Biochemist: Our target is a YqgF/RNase H-like domain-containing protein from Bacillota, possibly just one domain of it.

Target sequence: MIIAIDPGRDKCGLAVVKKDLTVEYKEVVATTDLKSKVEKTQEKYQVEDLVLGDGTKSQEIKIEIEEFFKRVIIVDEAHSTLEARAIYWQDNPPTGWRRLLPTSLQTPPQPIDDYVAVILATRYLKKD

Starting nanobody: EVQLVESGGGLVQAGGSLRLSCVASGIDISDLNLAWYRQPPGNERDWVATIFEEIKIYADSVKGRFTVSRDNAKNTLYLQMNSLEPEDTATYYCWDANNDIWGQGTLVTVSS

Predicted starting complex, target first:
Amino acid sequence: MIIAIDPGRDKCGLAVVKKDLTVEYKEVVATTDLKSKVEKTQEKYQVEDLVLGDGTKSQEIKIEIEEFFKRVIIVDEAHSTLEARAIYWQDNPPTGWRRLLPTSLQTPPQPIDDYVAVILATRYLKKD
Amino acid sequence: EVQLVESGGGLVQAGGSLRLSCVASGIDISDLNLAWYRQPPGNERDWVATIFEEIKIYADSVKGRFTVSRDNAKNTLYLQMNSLEPEDTATYYCWDANNDIWGQGTLVTVSS
């Protein structure tokens, strides 16, 4: 089991993912609340490894939360948004007027940072 | 032509278990992104579980009780439902997200 974080200026994605790629938990968290949320998450899951994206504020966030983990792994976020978007729509099919357009042609109506965190965890766990 | 056929629904008492099957024909499911949905009587269709490549995601209401899996040799998606509750009563559908194809559904009734 690992924790993955998609770092961001205003919002972060948080995911807890098992080795078999089952998503145990995911949430979009305000960046200002991230430290307290990581502390609460570790009270429950007590995982050793953090997978942290290399995006905006990554180093600042690492310094703030690394005390809660044995190991912090920085990973490349390249191309993660398209995969995250695909999973978002599978879980959250469009309603109303959005049903008239293919999901490939529209942006999700809410943040998907938590789904990005799932993708980062998955990429790390699939590496041999 | 891609078709999905659900089976395994029925009447079960609360606390019981059922395994639903979704058999695909006309396409190999090994690389498909598949989901289970359910429609409670008089309500809209709700997402239950997703298998996206090897990633498995569950709705909060079923997490820990339901397990999604696929058997590529049988070209079949499964939903193992344990610790069933009356609120799980619904018609269950499988969905092929890649081709936007739904099965016809299988009814699950959970009695108290």

Numbering runs sequentially along each chain, without an antibody scheme. Where does the nanobody sit?

Structural biologist: Its CDR2 lies along target residues Asp20 to Val23 and reaches helical residues including Ala86, Ile87, Thr122 and Lys126. CDR1, CDR3 and framework residues gather around the target's Gln90, Asp91 and Pro93. All these structures and binding effects come from computation rather than measurement.

Biochemist: Call the best design so far the parent. How does a mutant with p.Ile55Leu in CDR2 and p.Ala97Arg in CDR3 compare?

Structural biologist: It ranks far worse. The parent's Ile55 rests against target Thr122, and its Ala97 against target Gln90. Leucine moves a branch point and arginine adds length and charge, but without a reliable pose I cannot separate their effects.

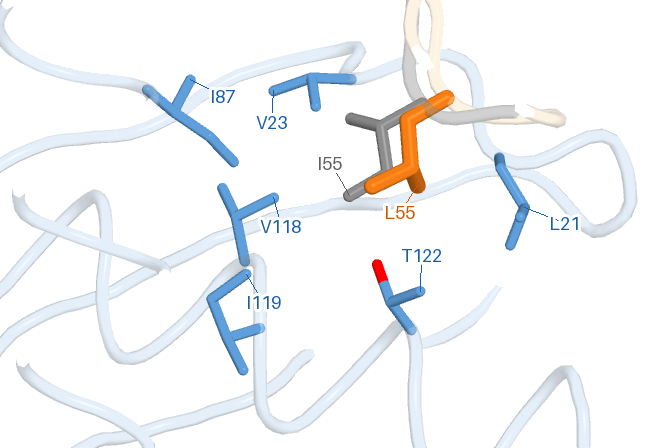
The p.Ile55Leu edit overlaid on the parent's pose near target Val118 and Thr122, with the old side chain gray, the new one orange and target residues blue. Each close-up shows one of several predicted models, with close polar atoms joined by dashes; the text counts only contacts that most of the models share.

Biochemist: What about p.Lys56Trp with p.Ile57Tyr, both in CDR2?

Structural biologist: Predicted binding is much weaker. Binder Lys56 hydrogen-bonds to the backbone of target Asp20 and pairs its own backbone with Leu21 and Val23, while binder Ile57 contacts that valine. Bulky rings might disturb this pairing, though the mutant's placement is uncertain.

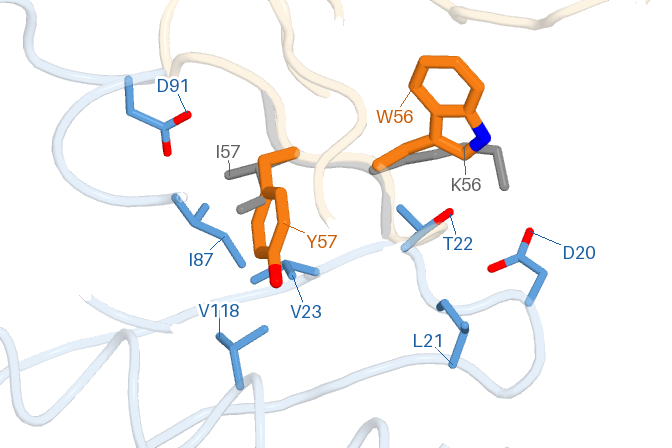
The p.Lys56Trp and p.Ile57Tyr edits overlaid on the parent's pose, with target Asp20 to Val23.

Biochemist: And p.Asn33Phe in CDR1 with p.Phe52Trp in CDR2?

Structural biologist: That pair is computed to be strongly unfavorable. Binder Asn33 only grazes target Gln90, whereas Phe52 covers the target's nonpolar Ala86 and Ile87. Both side chains grow, so crowding is possible, but no dependable pose confirms it.

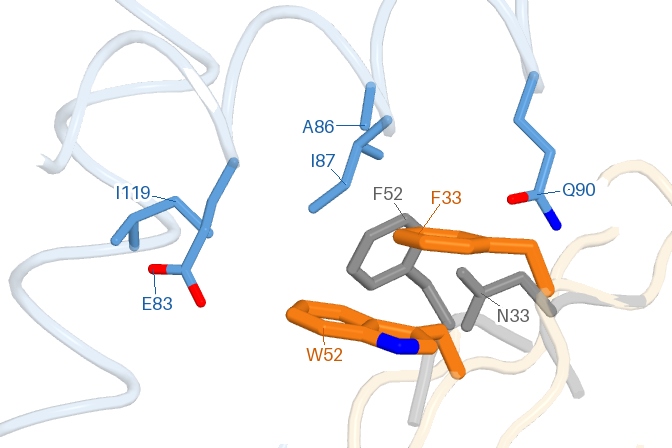
The p.Asn33Phe and p.Phe52Trp edits on the parent's pose, beside target Ala86, Ile87 and Gln90.

Biochemist: Suppose we combine p.Asn33Asp with p.Ile55Val.

Structural biologist: We would expect a far weaker binder, with no settled pose. Aspartate brings negative charge near target Gln90, and valine shortens the side chain that meets target Thr122. Either could matter.

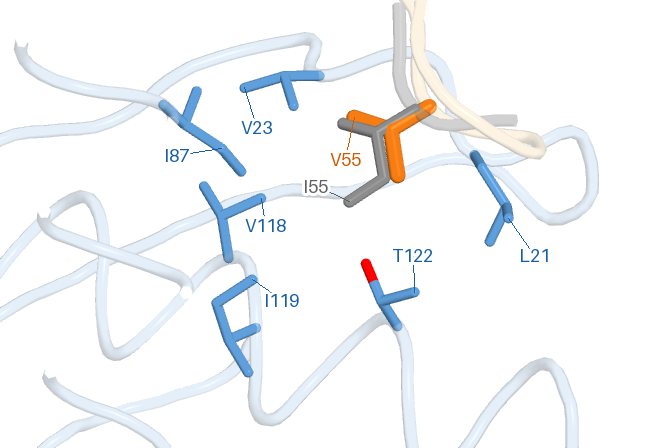
The p.Ile55Val edit on the parent's pose, near target Val23, Val118 and Thr122.

Biochemist: How does p.Ile55Val fare alongside p.Thr50Ile, also in CDR2?

Structural biologist: The mutant ranks far below the parent and cannot be placed reliably. Binder Thr50 leans on target Gln90 and hydrogen-bonds to Asp91, and isoleucine lacks the hydroxyl for that bond. The valine is suspect too, having appeared in the previous mutant.

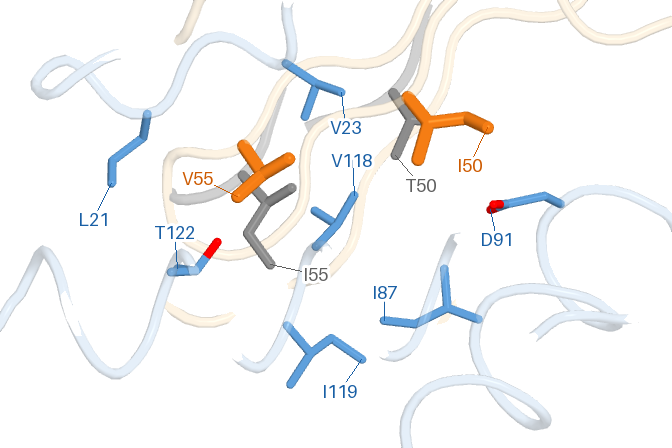
The p.Thr50Ile and p.Ile55Val edits with target Ile87, Asp91 and Thr122.

Biochemist: What do p.Phe52His and p.Ile57Phe do?

Structural biologist: They are expected to reduce affinity. Histidine offers a smaller, more polar ring to target Ala86 and Ile87, and phenylalanine is bulkier than the isoleucine beside target Val23. The new contacts are too uncertain to interpret.

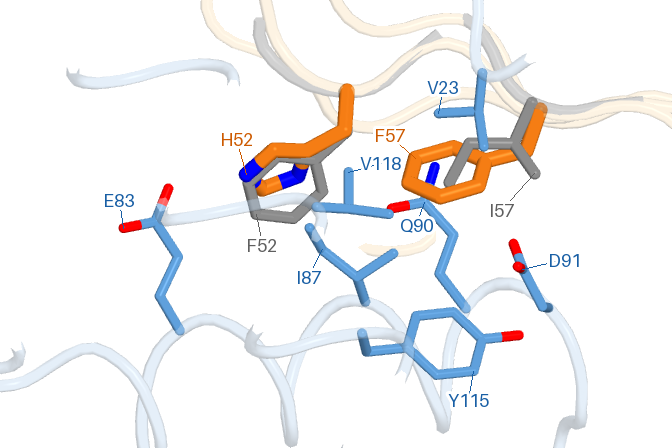
The p.Phe52His and p.Ile57Phe edits with target Val23, Glu83 and Ile87.

Biochemist: Take p.Phe52Tyr with p.Glu54Ser, another CDR2 pair.

Structural biologist: Predicted binding is far weaker, and the pose is unresolved. Tyrosine adds a hydroxyl to the ring facing target Ala86 and Ile87. Binder Glu54 merely brushes target Asp20, Leu21 and Lys126, although serine would forfeit any attraction to that lysine.

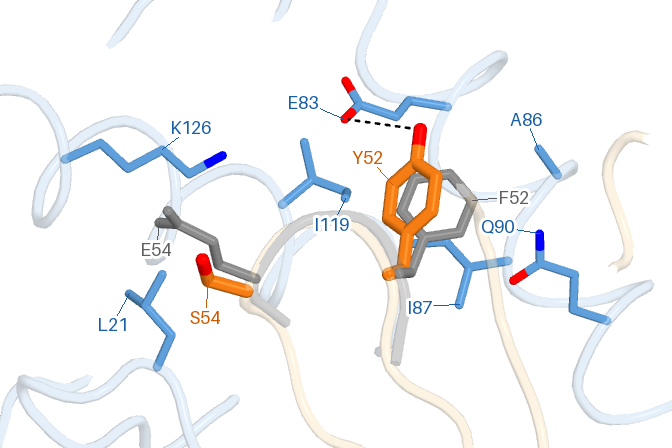
The p.Phe52Tyr and p.Glu54Ser edits with target Leu21, Ala86, Ile87 and Lys126.

Biochemist: And p.Phe52Tyr with p.Tyr58Phe, further along CDR2?

Structural biologist: This mutant ranks better and becomes the parent, carrying both edits forward. Binder Tyr52 covers target Ala86 and Ile87 as phenylalanine did, and Phe58 skims target Thr22 as tyrosine did, so these contacts don't explain the gain. Since Tyr52 is tolerated here, I suspect Ser54 in the previous mutant.

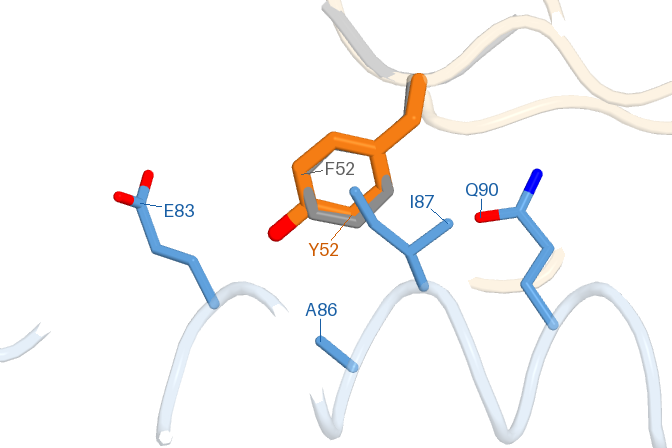
The p.Phe52Tyr edit with target Glu83, Ala86, Ile87 and Gln90.

Biochemist: From that parent, what about p.Thr50Tyr and p.Glu54Tyr?

Structural biologist: They are expected to reduce affinity sharply. Tyrosine has a hydroxyl, but holds it much farther out than Thr50 does, perhaps spoiling the bond to target Asp91. The binder again loses Glu54's charge as well. No trustworthy pose distinguishes these explanations.

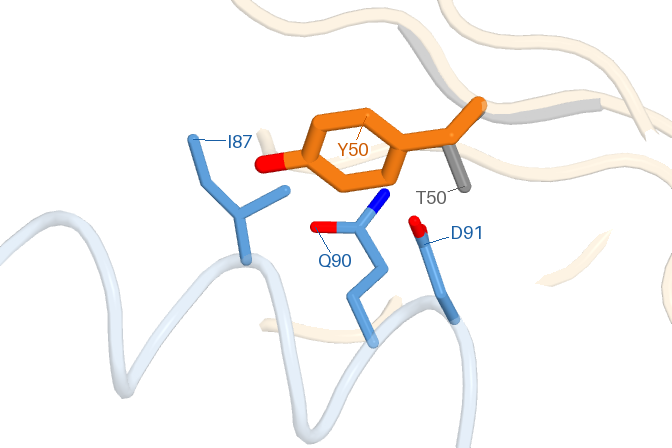
The p.Thr50Tyr edit on the parent's pose, near target Ile87, Gln90 and Asp91.

Biochemist: How about p.Asn33His with p.Ala97Lys?

Structural biologist: It ranks worse. Binder His33 makes a backbone hydrogen bond to target Gln90, which asparagine hardly reached, and Lys97 extends alanine's contact with Gln90 to include Trp89. Meanwhile, binder Leu34 loses its backbone bond to Gln90. Added contacts evidently don't guarantee a better ranking.

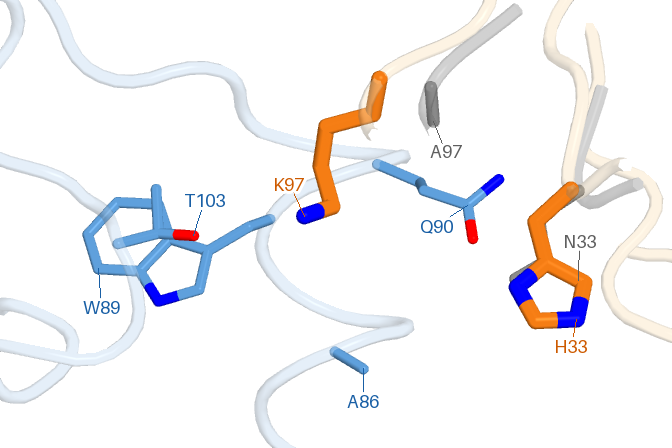
The p.Asn33His and p.Ala97Lys edits with target Ala86, Trp89, Gln90 and Thr103.

Biochemist: What happens when p.Asn33Phe joins p.Thr50Ile?

Structural biologist: The combination is computed to be highly unfavorable, with no convincing pose. Both polar side chains near target Gln90 turn hydrophobic, and the hydroxyl serving target Asp91 disappears. Each edit has fared badly before, though never alone.

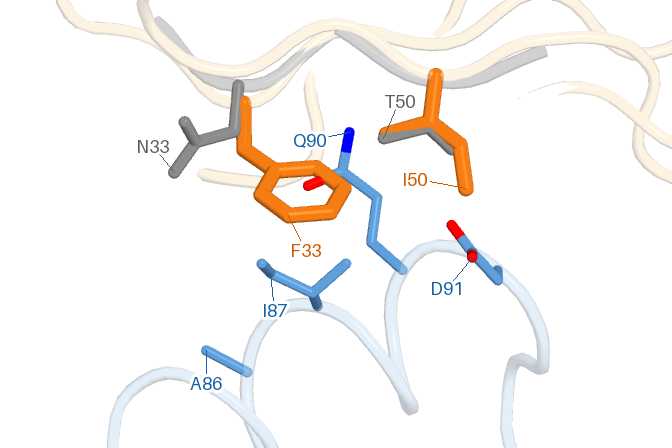
The p.Asn33Phe and p.Thr50Ile edits on the parent's pose, with target Gln90 and Asp91.

Biochemist: And p.Asn33Trp with p.Ala35Thr, both in CDR1?

Structural biologist: That is expected to be a much weaker binder. Both original residues sit just within reach of target Gln90. Larger replacements might crowd it, but the mutant's position is too uncertain to tell.

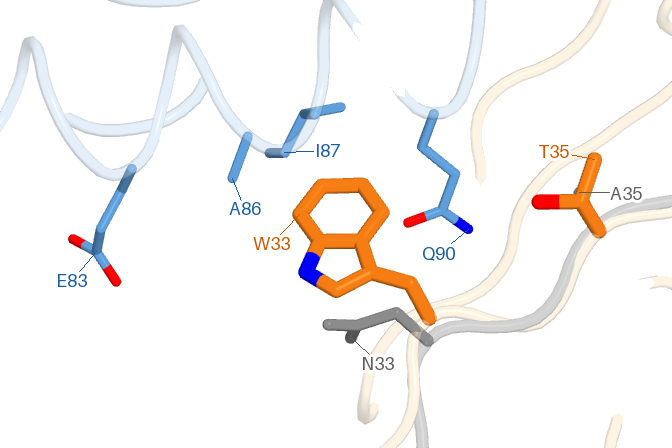
The p.Asn33Trp and p.Ala35Thr edits on the parent's pose, near target Ala86, Ile87 and Gln90.

Biochemist: Consider p.Ile55Phe with p.Lys56Asn.

Structural biologist: Predicted binding is much weaker, with no clear placement. In this parent, Ile55 fits against target Val118 as well as Thr122, where a flat ring may sit poorly. Asparagine could also be too short to reach target Asp20's backbone as Lys56 does.

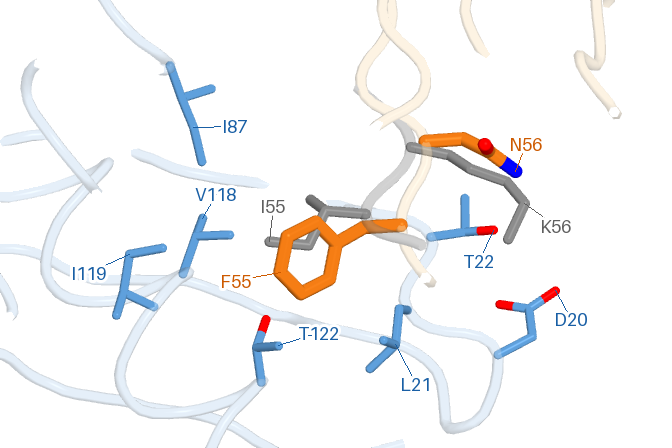
The p.Ile55Phe and p.Lys56Asn edits on the parent's pose, with target Asp20, Val118 and Thr122.

Biochemist: What about p.Ile57Tyr with p.Trp95Asn in CDR3?

Structural biologist: It ranks far worse and lacks a credible pose. Asparagine removes the broad indole that binder Trp95 lays against target Gln90, while tyrosine again puts a ring beside target Val23. Lost packing and crowding are both plausible.

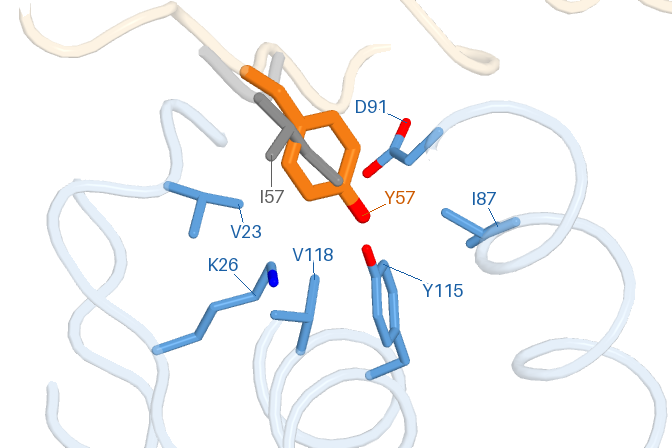
The p.Ile57Tyr edit with target Val23, Lys26, Ile87 and Tyr115.

Biochemist: And p.Ala35Gly with p.Ala97Arg?

Structural biologist: These are expected to enhance affinity, and both pass into the new parent. Where Ala97 met only target Gln90, arginine also lies along Ala86 and Trp89 and hydrogen-bonds to Thr103. Its long chain suits packing, and its tip donates hydrogen bonds. Binder Gly35, like alanine, scarcely reaches Gln90.

Elsewhere, binder Tyr37 and the Trp95 backbone gain hydrogen bonds to target Gln90, and Trp95 meets target Pro93. Binder Leu34 loses its backbone bond to Gln90, so that loss alone probably doesn't explain the Lys97 mutant. Glycine may allow this rearrangement, but neither edit is isolated, and Arg97 fared badly alongside Leu55 in the starting design.

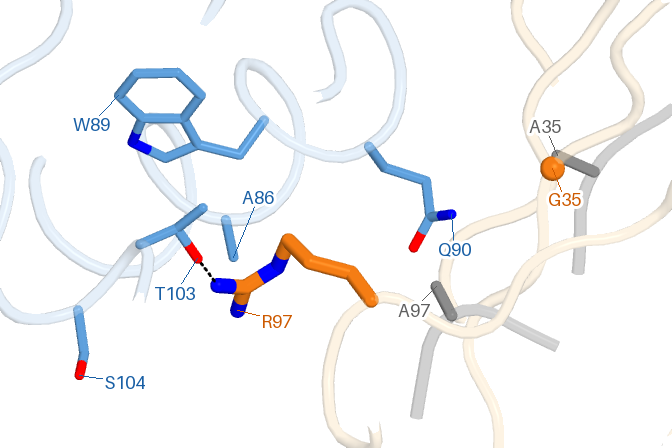
The p.Ala35Gly and p.Ala97Arg edits with target Ala86, Trp89, Gln90 and Thr103.

Biochemist: On that parent, what do p.Ile55Arg and p.Asp100Glu in CDR3 do?

Structural biologist: They are computed to be very unfavorable. Arginine brings charge to the largely nonpolar spot that Ile55 fills against target Val118 and Thr122. Binder Asp100 only skirts target Arg99, and glutamate keeps its charge, so I suspect the arginine, without a firm pose to check.

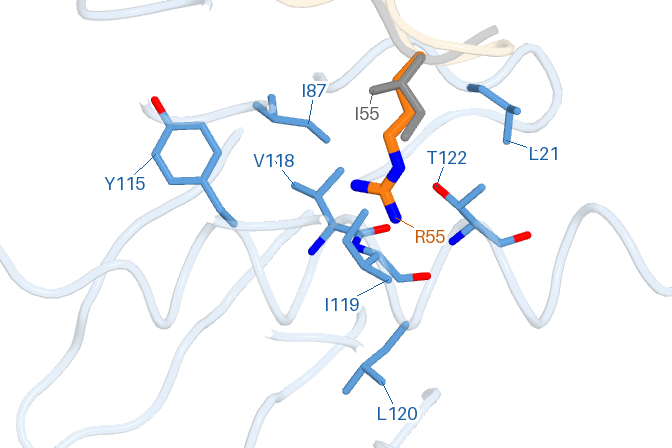
The p.Ile55Arg edit on the parent's pose, near target Ile87, Val118, Ile119 and Thr122.

Biochemist: Which design is best overall?

Structural biologist: The one carrying p.Ala35Gly, p.Phe52Tyr, p.Tyr58Phe and p.Ala97Arg. It ranks far better than the start, although its predicted interface is only moderately confident and real binding is unknown.

Its sequence is: EVQLVESGGGLVQAGGSLRLSCVASGIDISDLNLGWYRQPPGNERDWVATIYEEIKIFADSVKGRFTVSRDNAKNTLYLQMNSLEPEDTATYYCWDRNNDIWGQGTLVTVSS

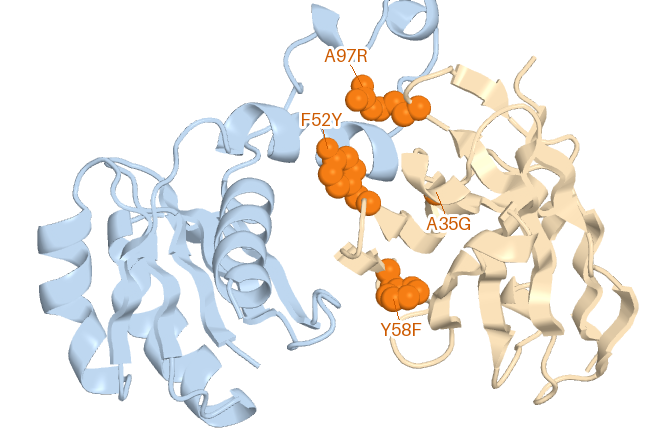
The whole final complex, with the target pale blue, the binder pale orange and side chains that differ from the start as orange spheres.

Biochemist: So what does this target want from a binder?

Structural biologist: The predictions favor surrounding target Gln90 with packing and hydrogen bonds from binder Tyr37, Thr50, Trp95 and Arg97. They favor a small hydroxyl side chain at 50 for target Asp91, and arginine at 97, paired with glycine at 35, reaching target Trp89 and Thr103. Framework Trp47 and Trp102 lie against target Asp91 and Pro93, respectively.

Along CDR2, they favor tyrosine or phenylalanine at 52 over target Ala86 and Ile87, isoleucines at 55 and 57 against target Val118, Thr122 and Val23, and Lys56 bonding to the target's backbone. Binder Phe58 now rests on target Thr22. Binder Glu53, never varied, forms a salt bridge with target Lys126 but sits near the like-charged Glu83.

They argue against bulk at binder positions 33 and 57, losing Thr50 or Glu54, and replacing Ile55, Lys56 or Trp95. Because every edit came with a partner, these preferences remain inferences about combinations.